# A nanobody against the helical face of UPF0147 protein QT00_C0002G0402

Target sequence, possibly a single domain of the protein: MCMQLVNNMEMDEINRLLDEINEDRTVPRNIRNLVQEAKNNLNGKQELPVRINSAISILDEVSNDSNIPIYSRTQIWNIVSMLEVMNERAKV

Starting nanobody: DVQLVESGGGLVQPGGSLRLSCAASESIFRNYAMAWYRQGPGEQRELVAVIFLSGTEKYADSVKGRFTISRDNAKNMVYLLMSNLRPEDTAVYYCNRLLGGPWGQGTQVTVSS

Modelled complex:
Amino acid sequence: MCMQLVNNMEMDEINRLLDEINEDRTVPRNIRNLVQEAKNNLNGKQELPVRINSAISILDEVSNDSNIPIYSRTQIWNIVSMLEVMNERAKV
Amino acid sequence: DVQLVESGGGLVQPGGSLRLSCAASESIFRNYAMAWYRQGPGEQRELVAVIFLSGTEKYADSVKGRFTISRDNAKNMVYLLMSNLRPEDTAVYYCNRLLGGPWGQGTQVTVSS
């Protein structure tokens, strides 16, 4: 119960951070499309670990793109770190 | 409570090596990606390396192949092994969690010509 509330709050923050990248006009369109795909997978119907790992995989690919602004790459790495913590918590 | 203490900097010749250490409080270290940053004379602070909870390492293009980040979770320590140092690596080096603050005093690395 307490774990569910913590996960929901963290997911809301992660989604907000993903939206910030999607709304940032300095971020190339192809990168914003991949970030949206990660967000869609994160909020999909699969089991939580599958959703988290799918999102991490996409975001890691995005962070390696040479066209991403440095501040956006750092933010993506921060989101991945938050997802890793959520994933570790799920391993009760 | 001391949050971040960087050490291991110094004066080194080009081509040399140094190993930086960072002692972090558990509240900063536990369950976070840890990073090294640097700030050269007249420059903005830049991200140098990141080590994730998974153990994945990421590097700025300027240091790939020369620097290695590592962590010791039992000791709340983060390290930066710097090899083949160049004058442009001269900077104050800081550790923190990714996108964190406040900052420690840093440790000066000077690569002399």

Both chains are numbered sequentially, without an antibody numbering scheme. All structures and binding verdicts here come from computation rather than experiment.

The site is a helical surface where the target's W77, V80 and S81 lie between the acidic D60 and E84. The nanobody's L47, V50, F52, K58 and L98 gather around W77. Its K58 also forms a salt bridge with target D60, while S54 and the backbone of L53 hydrogen-bond to target E84. Every change below is made in the nanobody, and each candidate is built from and compared with the working design, the best so far.

## The loops around target E84 and V85

The first candidate, L53P/S54T, brings a large predicted loss, and no reliable pose emerges. Both CDR2 positions originally hydrogen-bond to target E84. Proline lacks a backbone NH and restricts the loop, so it may disrupt that arrangement, though threonine's added methyl could also contribute.

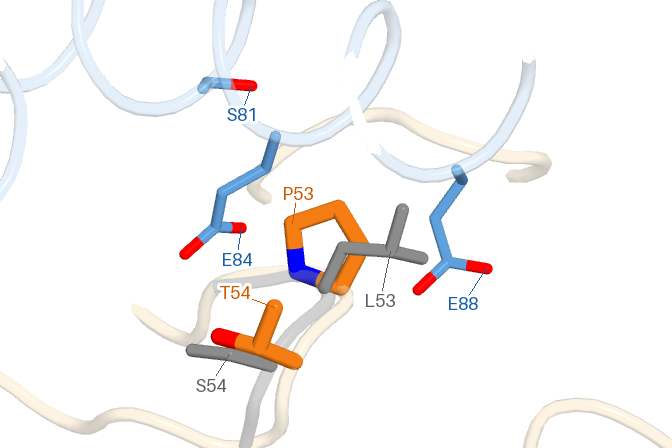
L53P/S54T is laid onto the earlier pose near target S81, E84 and E88, with old side chains gray, new ones orange and target residues blue. The close-ups each come from a single predicted structure, whose polar contacts are dashed; the text follows the consensus of the predictions, so the two can differ.

N31L/L53I is predicted to strengthen binding. I53 keeps the backbone hydrogen bond to target E84 and adds packing against E84 and E88, whose side chains offer nonpolar carbons beneath their charged tips. In CDR1, L31 only grazes target V85 and E88. The contacts point to isoleucine, but the changes are not separated. Both enter the working design.

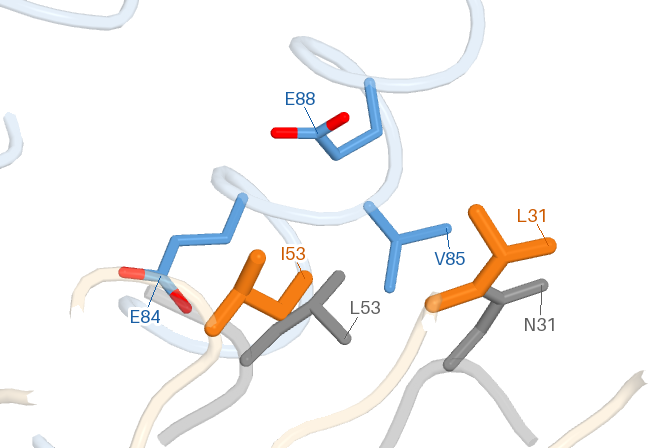
L53I and N31L are shown with target E84, V85 and E88.

With L31F/A33G/L99Y, predicted affinity is essentially unchanged. Positions 31 and 33 stay marginal. In CDR3, Y99 retains leucine's packing on target N78 and M82, reaches L17 and hydrogen-bonds to E13, while the nanobody's L98 picks up target S81. The wider footprint yields no net benefit, and the changes are dropped.

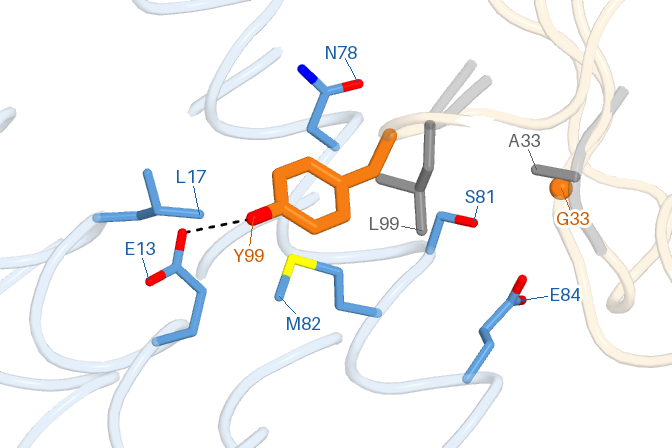
L99Y and A33G appear beside target E13, L17, N78, S81, M82 and E84.

A33R/S54A is expected to reduce affinity sharply and leaves the pose uncertain. In the working design, A33 sits lightly against target S81, where arginine may be too bulky. Alanine at 54 also removes a hydroxyl from a residue that hydrogen-bonds to target E84. Either could be responsible.

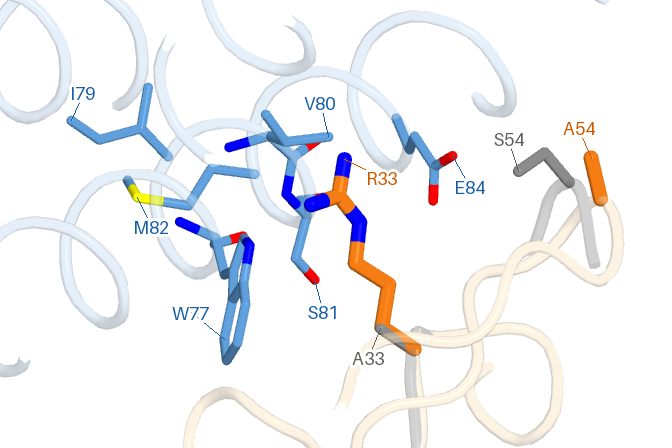
A33R/S54A is overlaid on the earlier pose, among target W77, V80, S81, M82 and E84.

For Y32I/I53T/K58S, the predicted effect is strongly negative, with no dependable model of the complex. Y32 only skims target V85, but the other positions do more. Threonine offers less nonpolar surface to target E84 and E88, and serine cannot reproduce lysine's salt bridge to target D60.

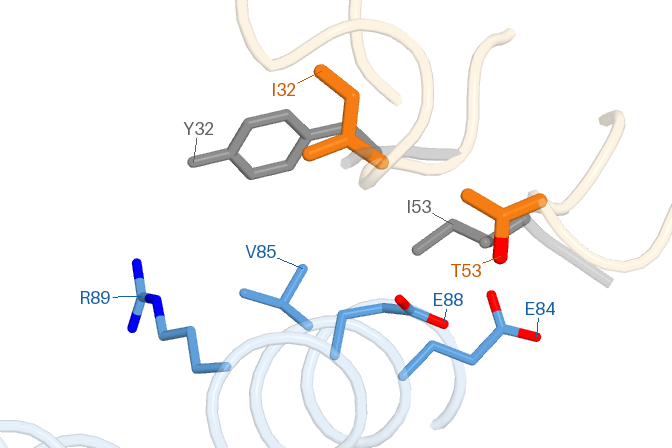
I53T and Y32I are superimposed on the earlier pose near target E84, V85, E88 and R89.

Y32W/L99Y gives lower predicted affinity. W32 packs on target V85 more fully than tyrosine does, but Y99 holds only target M82, giving up leucine's contact with N78. Its earlier reach to target E13 does not recur, which suggests that this bond depends on the surrounding residues.

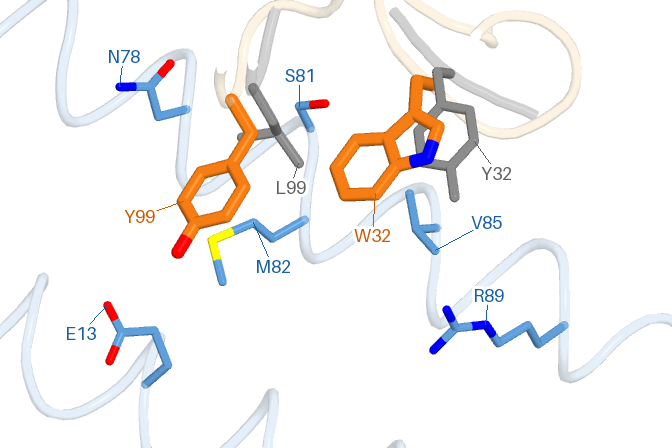
L99Y and Y32W are drawn with target E13, N78, S81, M82, V85 and R89.

## Target W77 and its borders

K58R/L98F is predicted to weaken binding. F98 packs on target W77 and N78 just as leucine does. R58 preserves the salt bridge to target D60 and the packing on W77, but loses the hydrogen bond to N64. Arginine's broad, flat tip may fit this polar cluster less well than lysine's compact amine.

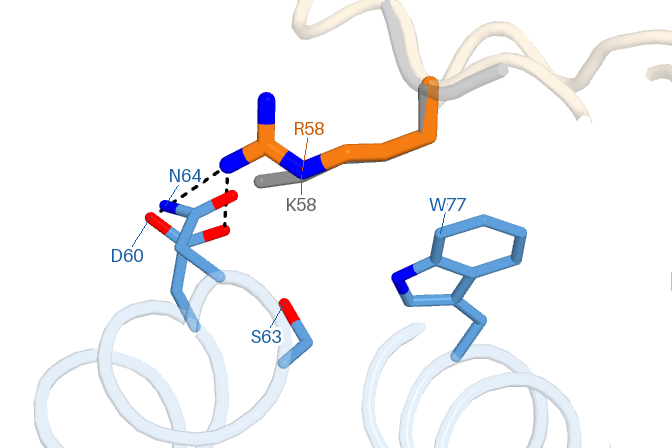
K58R is shown against target D60, S63, N64 and W77.

The candidate L31K/L98I/L99F also yields a predicted loss. I98 keeps target W77 but lets go of N78, and F99 keeps N78 but lets go of M82. K31 forms no salt bridge with nearby target E88. The thinner CDR3 packing is a plausible cause, since hydrophobic side chains of different shapes are not interchangeable.

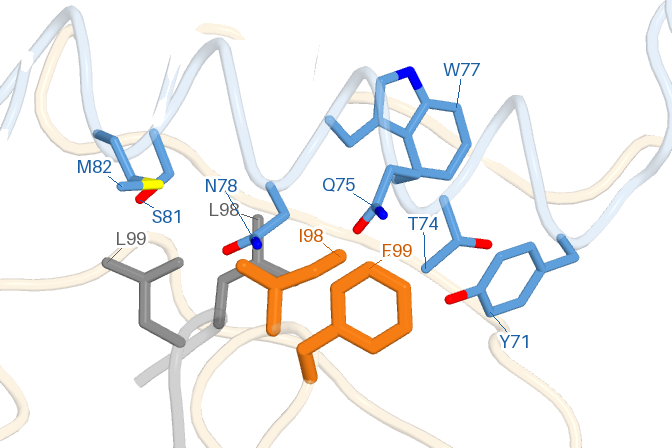
L98I and L99F are pictured with target residues including W77, N78, S81 and M82.

After F52N/S54T/L98V, predicted affinity is far lower and the binding mode is unresolved. The ring of F52 normally spans target W77, V80, S81 and E84, a surface that small, polar asparagine is unlikely to cover. Valine also shortens the reach toward target W77 and N78, and threonine alters a partner of E84.

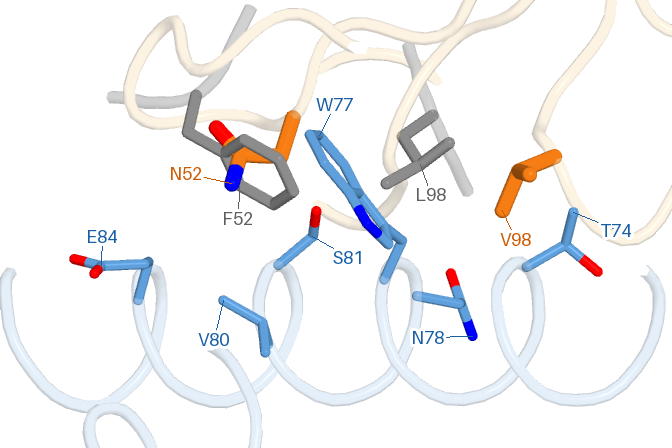
F52N and L98V are seen near target T74, W77, N78, V80, S81 and E84.

L31F/K58R produces a large predicted loss, without a trustworthy pose. L31 is peripheral, whereas K58 links target D60, N64 and W77. Phenylalanine at 31 has appeared in a neutral candidate and arginine at 58 in an unfavorable one, so suspicion falls on arginine, although the contacts do not explain the size of the drop.

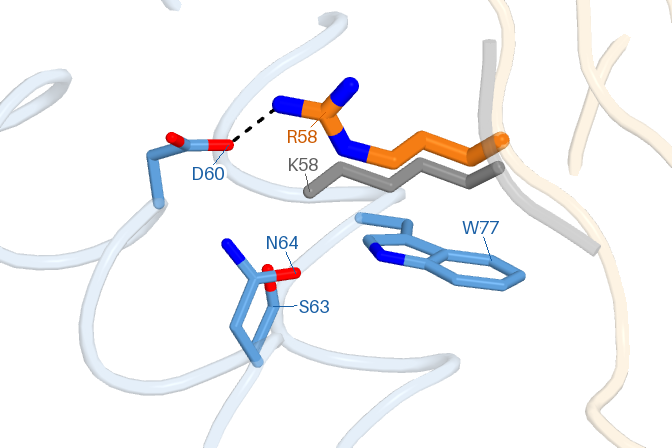
K58R is displayed beside target D60, S63, N64 and W77.

The predicted effect of I53K/Y59W is heavily negative, and the nanobody finds no convincing placement. Lysine might seem a natural partner for target E84 and E88, but it replaces a compact side chain that packs against them. The change at 59, which only brushes target W77, may share the cost.

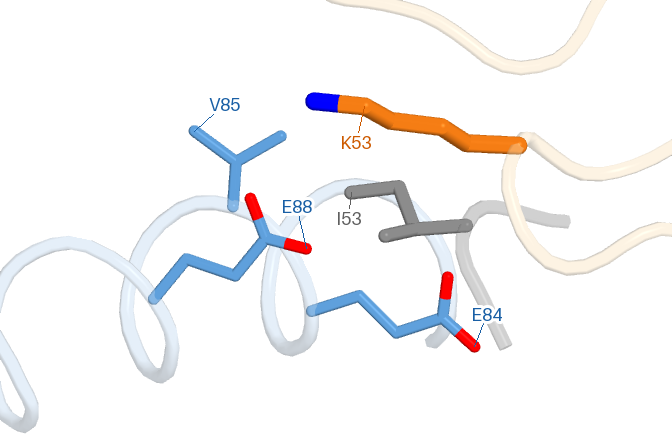
I53K is shown with target E84, V85 and E88.

F52E/Y59W is expected to reduce affinity greatly, again with no settled pose. Glutamate trades the ring lying on target W77 and V80 for a negative charge near target E84, so lost packing and repulsion are both plausible. Tryptophan at 59, present in the previous candidate too, cannot be ruled out.

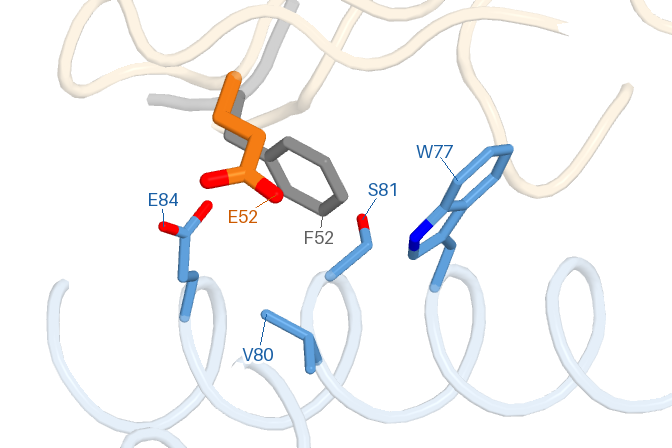
F52E is placed on the earlier pose beside target W77, V80, S81 and E84.

A33V/Y59R lowers predicted affinity. V33 packs on target S81, while R59 remains marginal at target W77. Elsewhere, the nanobody's L31, K58 and L99 gain contacts with target E88, S63 and S81 respectively, but both L98 and L99 leave target N78. Filling the space at 33 may shift CDR3 off that residue.

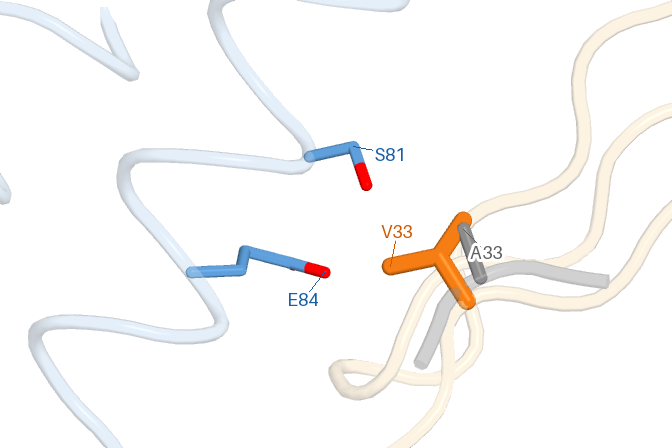
A33V is drawn next to target S81 and E84.

## CDR3 at target N78 and the neighboring loops

Y32V/E57P/L98F delivers a predicted gain. F98 covers target S81 as well as W77 and N78. The nanobody's K58 adds a hydrogen bond to target S63, and L99 moves from target N78 to S81. V32 hardly meets target V85, and P57 makes no lasting contact, though it may stiffen CDR2. L98F accompanied a loss when paired with K58R, so its own share is uncertain. All three changes join the working design.

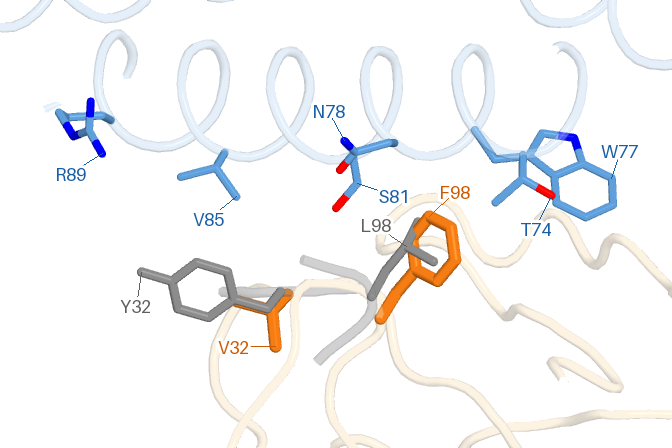
L98F and Y32V appear with target T74, W77, N78, S81, V85 and R89.

I53R/Y59V is predicted to weaken binding severely, and no credible pose is found. As with lysine, a positive charge at 53 brings no evident reward from target E84 and E88, where isoleucine packs. Both basic residues, however, come paired with a replacement of Y59, whose slight contact with target W77 may understate its structural role.

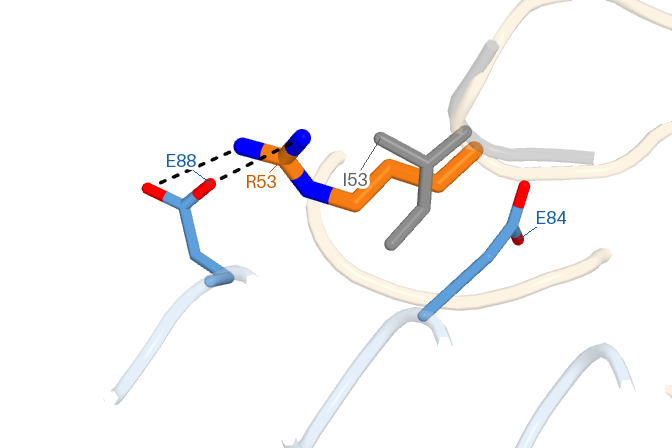
I53R is pictured near target E84 and E88.

For I53L/F98I, the predicted effect is negative. L53 matches isoleucine's contacts with target E84 and E88, but I98 loses target S81. The nanobody's K58 releases target S63, and L99 exchanges target S81 and M82 for N78. A backbone hydrogen bond from A33 to target S81 does not make up the difference. The missing ring at 98 is the likelier cause.

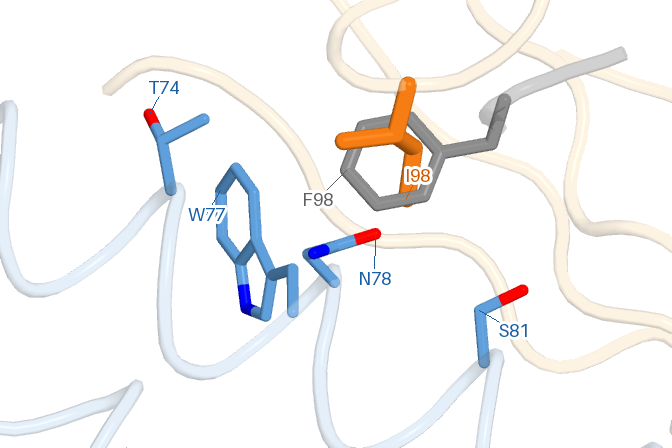
F98I is shown against target T74, W77, N78 and S81.

L31V/F98Y is expected to enhance affinity. Y98 retains the packing on target W77, N78 and S81 and adds a hydrogen bond to N78, an amide well suited to a hydroxyl partner. L99 returns to target N78, leaving S81 and M82, while V31 only grazes target V85. The new bond is a reasonable explanation, though the changes are tested together. Both are kept.

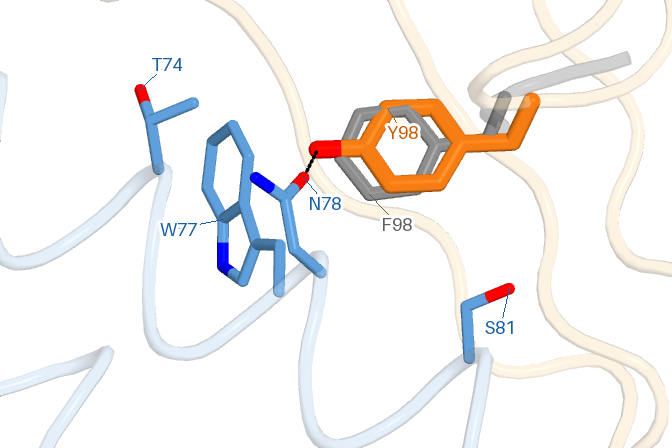
F98Y is seen with target T74, W77, N78 and S81.

## What the target wants

The best design overall carries N31V/Y32V/L53I/E57P/L98Y. Its modelled interface is confident, and its predicted affinity is much higher than that of the starting nanobody.

Final sequence: DVQLVESGGGLVQPGGSLRLSCAASESIFRVVAMAWYRQGPGEQRELVAVIFISGTPKYADSVKGRFTISRDNAKNMVYLLMSNLRPEDTAVYYCNRYLGGPWGQGTQVTVSS

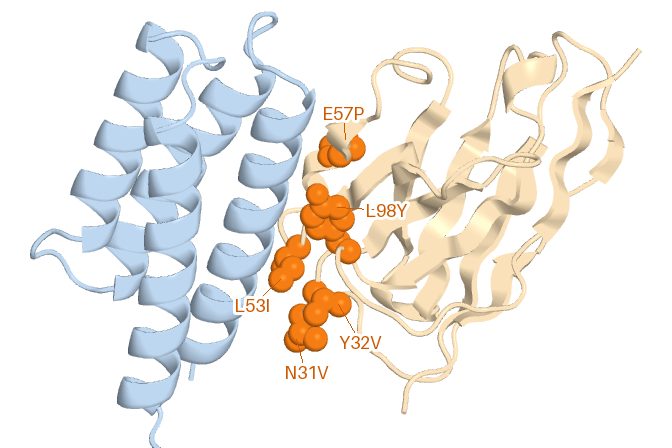
The whole final complex shows the target in pale blue and the nanobody in pale orange, with side chains that differ from the start as orange spheres.

The predictions favor a nonpolar enclosure for target W77, supplied by the nanobody's L47, F52, K58 and an aromatic residue at 98. Tyrosine fares best there, offering both a ring and a hydrogen bond to target N78, with L99 packing alongside. Lysine is preferred at 58, where it engages target D60, S63 and N64, and framework D61 adds a salt bridge to target R73. At target E84 and E88, the predictions favor an aliphatic residue such as isoleucine at 53, with serine at 54 and backbone hydrogen bonds from both to E84. Small side chains suffice at the peripheral positions 31 and 32.

The changes to avoid, judged from combinations rather than single substitutions, are polar residues at 52, proline or polar and basic residues at 53, enlargement of A33, isoleucine or valine at 98, and replacement of S54, K58 or Y59. Across this acid-flanked site, the predictions favor close packing and well-placed hydrogen bonds over added positive charge.